# Designing a minibinder against a DUF3574 domain

A phenylalanine on a target helix lay at the centre of this binding site, with acidic, polar and arginine side chains nearby. The target was a DUF3574 domain-containing protein from Nitrospirota, and the binder was a 72-residue minibinder.

Target sequence: MMDGSRKKHPLRPLPFLLLLGLLFTSMTGCATDGNTRPISPSIGRQGTVLISDTLFFGLSTARGPVGAAEWNDFLRDIVTPRFPDGFTYWEANGQWRGADNRLVQERSMVLQIIHPDTFQAESAIQEIIHRYEQQYEQDSVLRLRDAVQVWF

Starting binder: MLLYFEYDADGVTGEIEIESDDQTTSHLKKVFKIAKKELKKKNPNVDLDSLILTYIDEDGDEYDHLIPFYND

Here is the predicted structure of the unmutated complex.
């Protein structure tokens, strides 16, 4: 419980960079060899393996639709602090079969975040989901998670 | 390296350390299995759906809301 504060804990120069940031540092280190060409994608090179999370946020709530201002506030307050290196989002239209076997149509916001496979990133994705479900009283947020190769 | 986790299910708590070659989420399935097994030993009637698993890094920062990607 009260074990963790070692007073002689000088920070070494490994800041809280994401694994993606560490990968960039490694690429810079390779460039210091002087023999490497500028980085460009090539057929057959293995990319960096990262996680692609795709989250589908329904925009209909019991109190009316989630508007652009509310979505922008959610990004600013919840998403950006957890994934400051970037993400992509877009509007979409969803259709599914409801509990009464009728078709339901709903506008959605899709949020795609590509990140390292770390406990910190997983916790952050779950917190984003949880906060949206609580704030907009949603039963669930659809999540797709996949390992992807990424080239820069 | 050693990965350190804490678990809590309705106030029944404990700690798990595992040796690992990386810090990826691939270990979460195993850690959840260990946590559930320990919880049942401590309280056979514990509600495992209440299980909260927290990763604690070397700086003492806590990362909760972890869930396994696969069930047993």

Nothing here was measured: the structures were predicted, and each effect on binding was a computational judgement drawn from a model's scoring of the interface.

At the start, binder residues L3, F5, Q23, T25, L28, Y55 and L66 gathered around that phenylalanine, target F119. The binder's fourth strand and following loop ran along the same target helix. Each mutant was made from the best design so far, the incumbent, and compared with it.

## 1. T25I

Binder T25, in the first helix, hydrogen-bonded to target D117 and R145 and lay against F119. The isoleucine mutant was far inferior by the score, and no reliable pose emerged. Isoleucine keeps threonine's branching but lacks its hydroxyl, which was probably needed between these charged target residues.

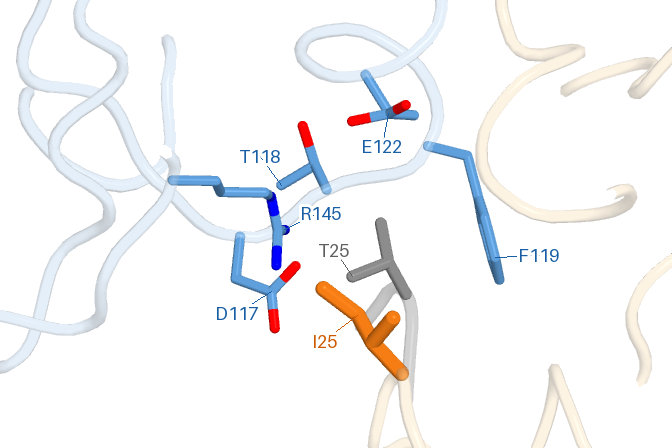
T25I overlaid on the earlier pose near target D117, F119 and R145, with the old side chain gray, the new one orange and target residues blue. Each close-up shows one of several predicted models, with close polar atoms joined by dashes; the text counts only contacts that most of the models share.

## 2. H27Q

Binder H27, in the same helix, had no consistent target contact. Glutamine was predicted to boost binding, and this mutant became the incumbent. The pose shifted and Q27 grazed target F119, though so light a touch hardly explained the gain.

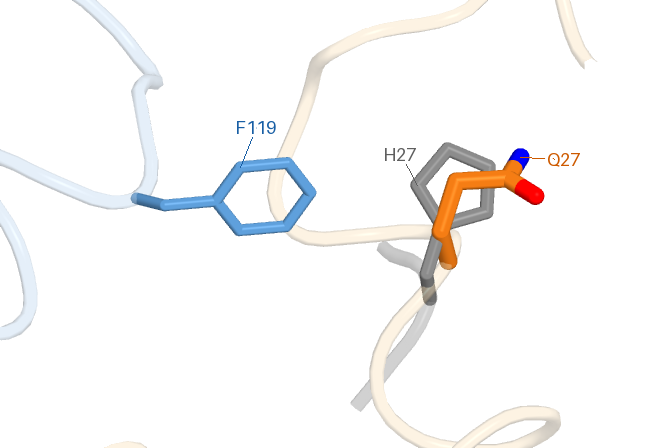
H27Q beside target F119.

## 3. E62D

Binder E62, on the fourth strand, formed a salt bridge with target K7. Shortening it to aspartate left predicted binding about level, and the incumbent stayed. D62 rested against target H9 instead, suggesting that the bridge was dispensable.

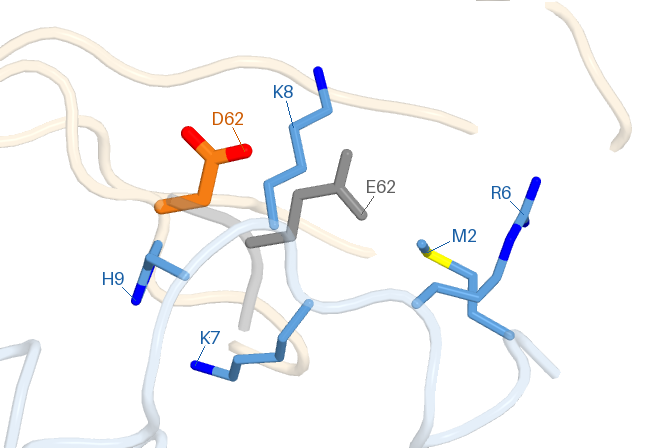
E62D with target R6, K7, K8 and H9.

## 4. Y55W

Binder Y55, on the third strand, pressed against target F119. Tryptophan was predicted to diminish binding. It reached both F119 and Q120, but the pose moved. Binder Q23 gained a backbone hydrogen bond to F119, while T25 and L66 lost their packing on it. The larger ring may have crowded its neighbours.

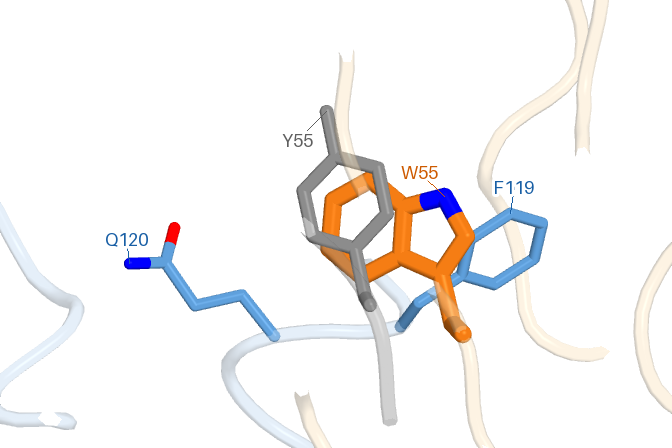
Y55W with target F119 and Q120.

## 5. Y55F + D61F

Binder Y55 lay against target F119, while D61, on the fourth strand, only brushed target R12. The double mutant was inferior by the score. F55 still met F119, and F61 skimmed target R6 and K7. Either the missing hydroxyl or the loss of an acid near basic residues could have been responsible.

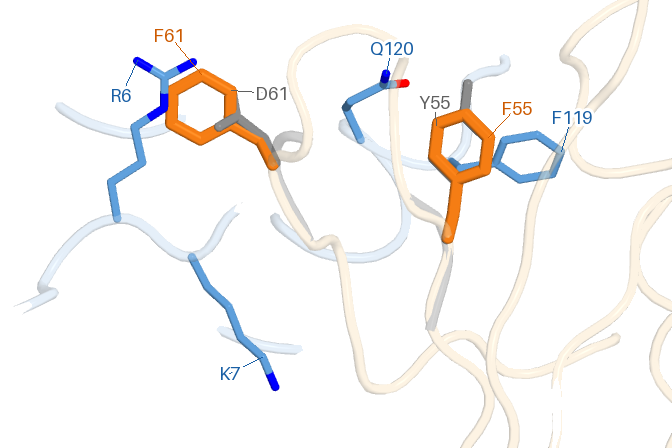
Y55F + D61F near target R6, K7, F119 and Q120, with the old binder overlaid on the new pose.

## 6. L28P

Binder L28 reached from the first helix to target F119. Proline was predicted to diminish binding sharply, and the model found no convincing pose. Proline lacks the backbone NH that a helix uses for hydrogen bonding, so it probably disturbed the helix as well as removing leucine's contact.

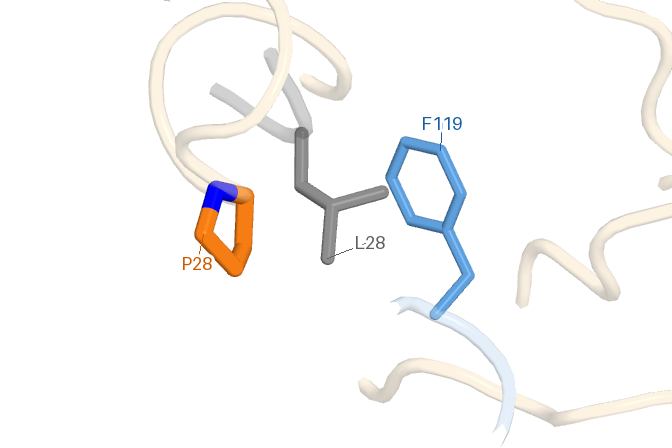
L28P overlaid on the earlier pose beside target F119.

## 7. T25D

Binder T25 bridged target D117 and R145 through hydrogen bonds. With aspartate there, the mutant was far inferior by the score. In a shifted pose, D25 formed a salt bridge with R145 but sat near the like charge of target E122 and lost the bonds to D117. A neutral hydroxyl, able to donate and accept hydrogen bonds, apparently suited this mixed-charge patch better.

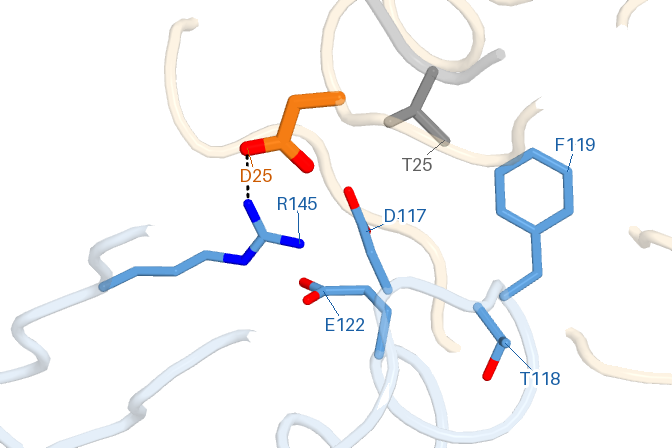
T25D among target D117, F119, E122 and R145.

## 8. L28F

Binder L28 gave target F119 an aliphatic surface to rest on. Phenylalanine was predicted to diminish binding greatly. F28 still met F119, but the pose changed, with binder Q23 and Q27 settling against the target ring and T25 leaving it. The rigid aromatic side chain probably fitted this space poorly.

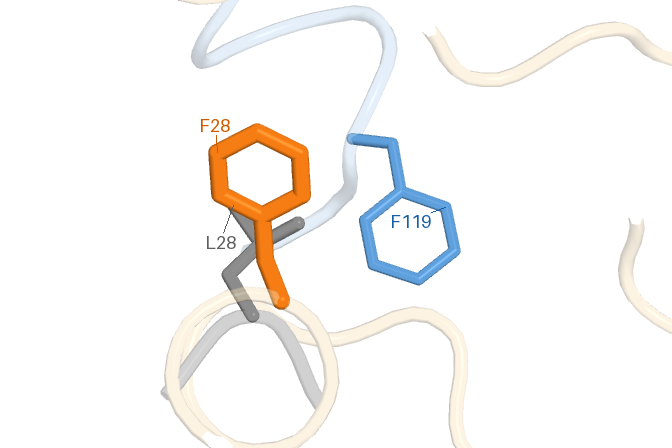
L28F beside target F119, with the old binder overlaid on the new pose.

## 9. L66G

Binder L66, on the fourth strand, contacted target F119, E122 and S123. The glycine mutant was superior by the score and became the incumbent.

G66 made a backbone hydrogen bond to target Q126. As the pose shifted, binder Q23 formed a backbone-to-backbone bond with F119, and both Q23 and Q27 packed against that residue. Meanwhile, binder T25 left F119, and F69 left E122 and R145. Removing the side chain may have let the strand settle better along the target helix.

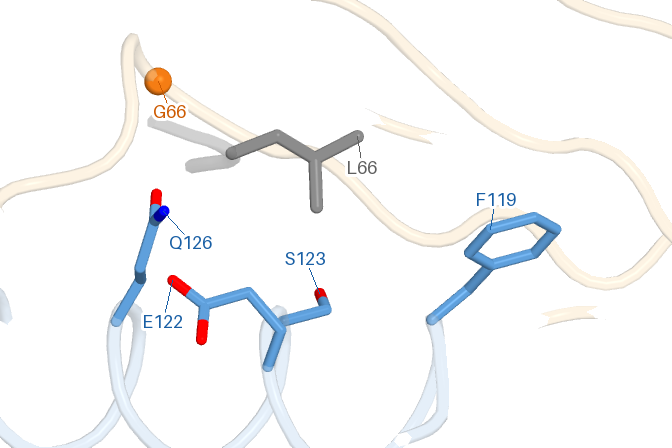
L66G with target F119, E122, S123 and Q126.

## 10. D22E + Q23L

In the loop before the binder's first helix, D22 grazed target F119, while Q23 packed on it and bonded to its backbone. Together, the edits were predicted to diminish binding severely, leaving no dependable pose. Leucine could in principle make the same backbone bond, so an altered loop shape was a plausible cause, though neither edit could be singled out.

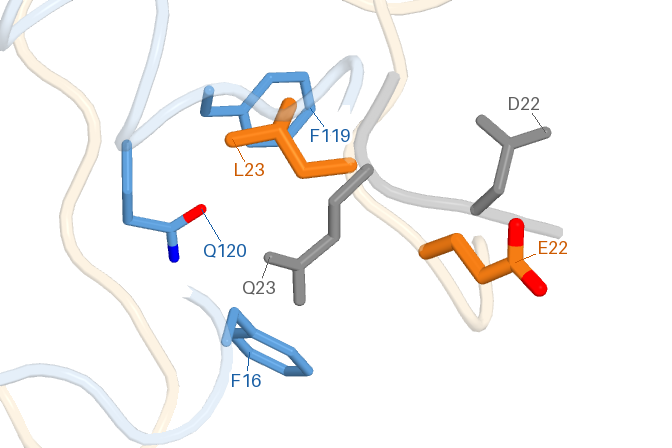
D22E + Q23L overlaid on the earlier pose near target F16, F119 and Q120.

## 11. V12I + P68N

Binder V12, on the second strand, had no regular target contact, and P68, in the final loop, lightly touched target Q126. This pair was predicted to boost binding and was carried forward in the new incumbent.

Neither new residue held a steady contact. Instead the pose moved, bringing binder T25 against target R145, F69 against R143, and Y70 into a hydrogen bond with E122. Replacing proline may have freed the loop, but a contribution from I12 could not be excluded.

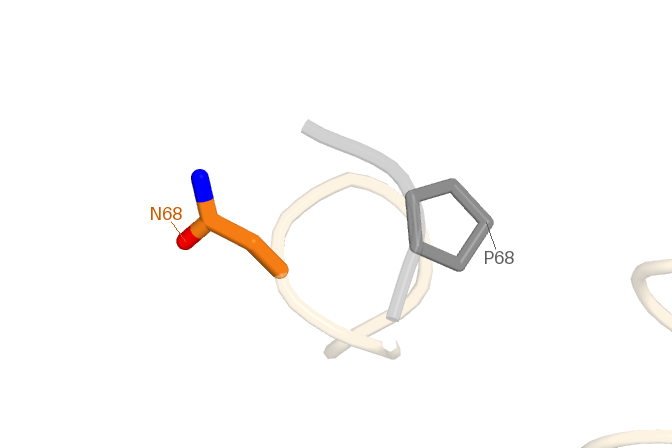
P68N, with the old binder overlaid on the new pose and no target residue close enough to draw.

## 12. L28F

Binder L28 still lay against target F119 in the updated incumbent. Here the phenylalanine mutant was far inferior by the score and yielded no trustworthy pose. A large penalty in two backgrounds strengthened the inference that leucine's shape mattered, beyond its hydrophobicity.

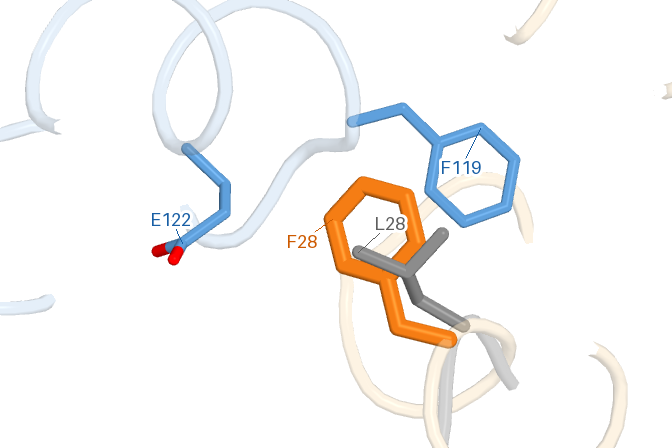
L28F overlaid on the earlier pose near target F119 and E122.

## 13. T24H + T25Y

Binder T24, just before the first helix, touched target D117, while T25 hydrogen-bonded to D117 and R145. The combination was predicted to diminish binding. H24 kept the D117 contact. Y25 kept the backbone bond to D117 and lay against target E122 and R145, but made neither side-chain hydrogen bond. Binder Q23 also lost its bond to F119. Tyrosine's hydroxyl probably sat too far out to replace threonine's, although H24 may have shared the cost.

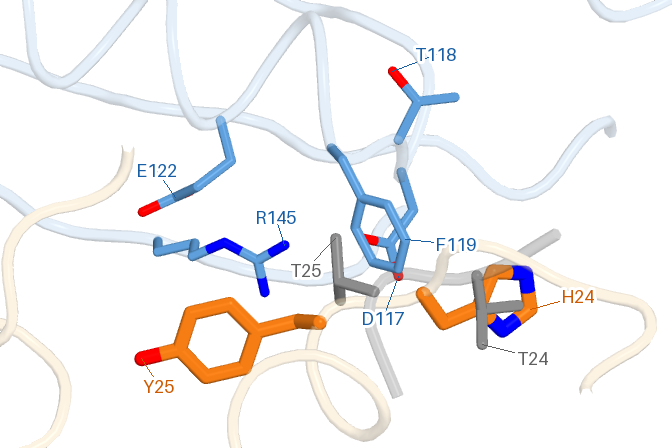
T24H + T25Y with target D117, F119, E122 and R145.

## 14. D10V + D22W

Both aspartates sat in binder loops, D10 without a lasting target contact and D22 just brushing target F119. By the score, this mutant was far inferior, and it could not be placed with confidence. The old contacts offered little explanation. Aspartate often stabilises turns, so either hydrophobic replacement might have distorted a loop.

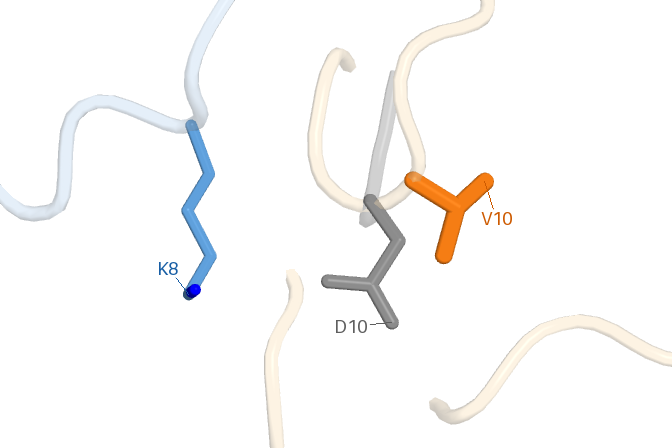
D10V overlaid on the earlier pose near target K8.

## 15. G66L

Binder G66 bonded through its backbone to target Q126. Restoring leucine was predicted to diminish binding. L66 found no stable contact, and in the shifted pose binder Q23 lost both its bond and its packing with F119. The reversal supported the idea that a bulky side chain here hindered the preferred seating.

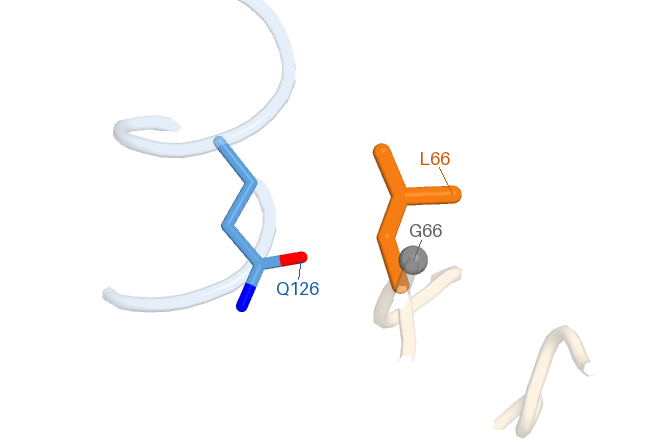
G66L beside target Q126.

## 16. E62D

Binder E62 by now had no persistent target contact. Aspartate left the score essentially unchanged, and the incumbent was retained. The pose moved, with D62 only skimming target R6, K7 and H9. The length of this acid again seemed unimportant.

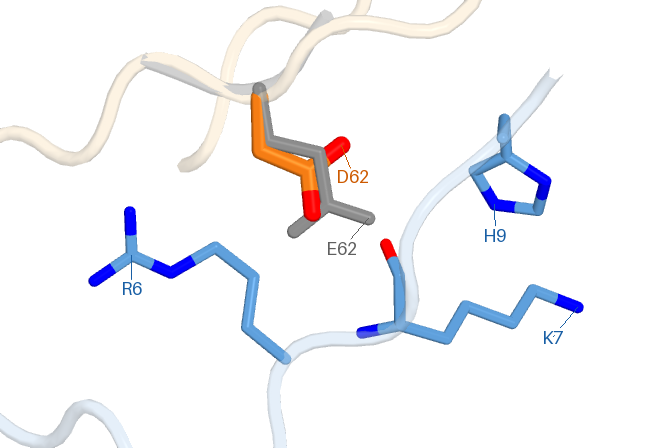
E62D near target R6, K7 and H9, with the old binder overlaid on the new pose.

## 17. Y70F

Binder Y70, in the final loop, lay against target E122 and hydrogen-bonded to it. Removing its hydroxyl was predicted to diminish binding substantially. F70 touched E122 and R145 but could not form that bond. The pose shifted, and binder T25 lost its packing on both residues. A new salt bridge between binder D64 and target R82 did not compensate, suggesting that the hydroxyl had helped fix the whole arrangement.

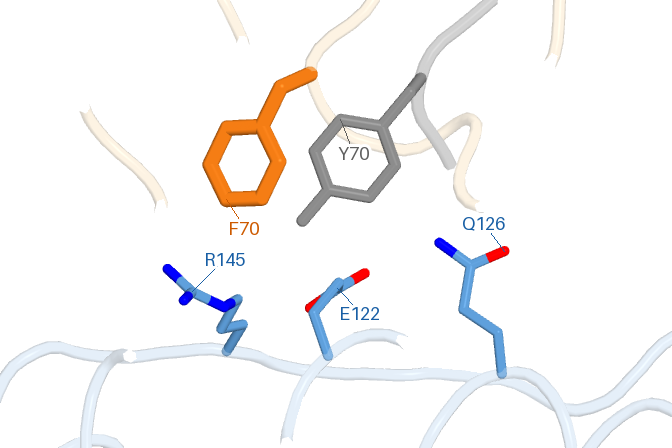
Y70F with target E122, Q126 and R145.

## 18. Q23S

Binder Q23 leaned on target F119 and shared a backbone hydrogen bond with it. Serine proved far inferior by the score. In a displaced pose, S23 only grazed target D117, T118 and F119, and the bond was gone. Glutamine's longer side chain had probably held the loop where that bond could form.

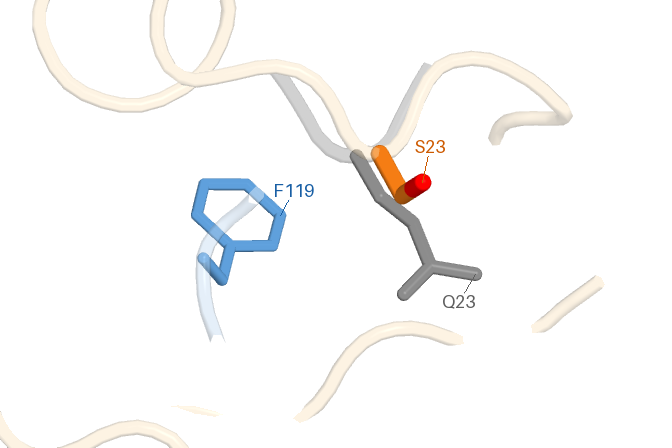
Q23S beside target F119, with the old binder overlaid on the new pose.

## The best design and what the target wants

The best design was mutant 11, carrying V12I + H27Q + L66G + P68N. It was far superior to the start by the score, with a confidently predicted interface.

Final binder: MLLYFEYDADGITGEIEIESDDQTTSQLKKVFKIAKKELKKKNPNVDLDSLILTYIDEDGDEYDHGINFYND

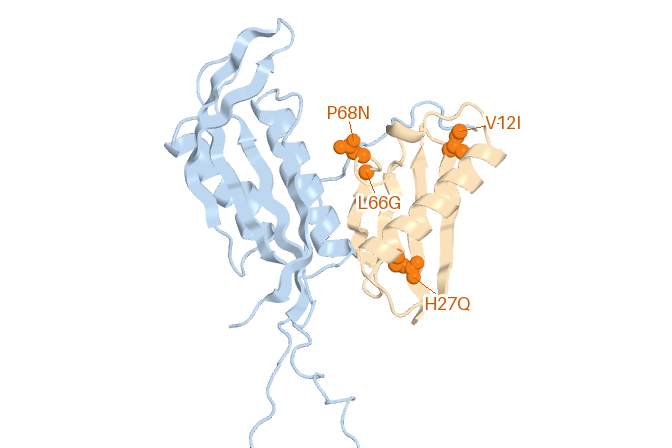
The final complex, with the target pale blue, the binder pale orange and side chains that differ from the start as orange spheres.

The predictions favored a close-fitting cradle for target F119, built from binder L3, F5, Q23, Q27, L28, Y55 and H65. Leucine was preferred at 28, tyrosine at 55, and glutamine at 23 and 27. L3, F5 and H65 were never varied.

Beside that cradle, the predictions favored neutral, well-placed hydroxyls: binder T25 for target D117 and R145, and binder Y70 for target E122. Along the target helix, they favored backbone bonds from binder D64 to S123 and from a glycine at 66 to Q126, with binder F69 lying on Q126, I129 and R143. I12 and N68 were favored only as a pair, and either acid served at 62.

The changes to avoid, by these predictions, were larger rings at binder positions 28 and 55, proline at 28, leucine at 66, serine at 23, and losing or displacing the hydroxyl at 25 or 70. Binder D22 was also best left alone, although it was changed only alongside other edits.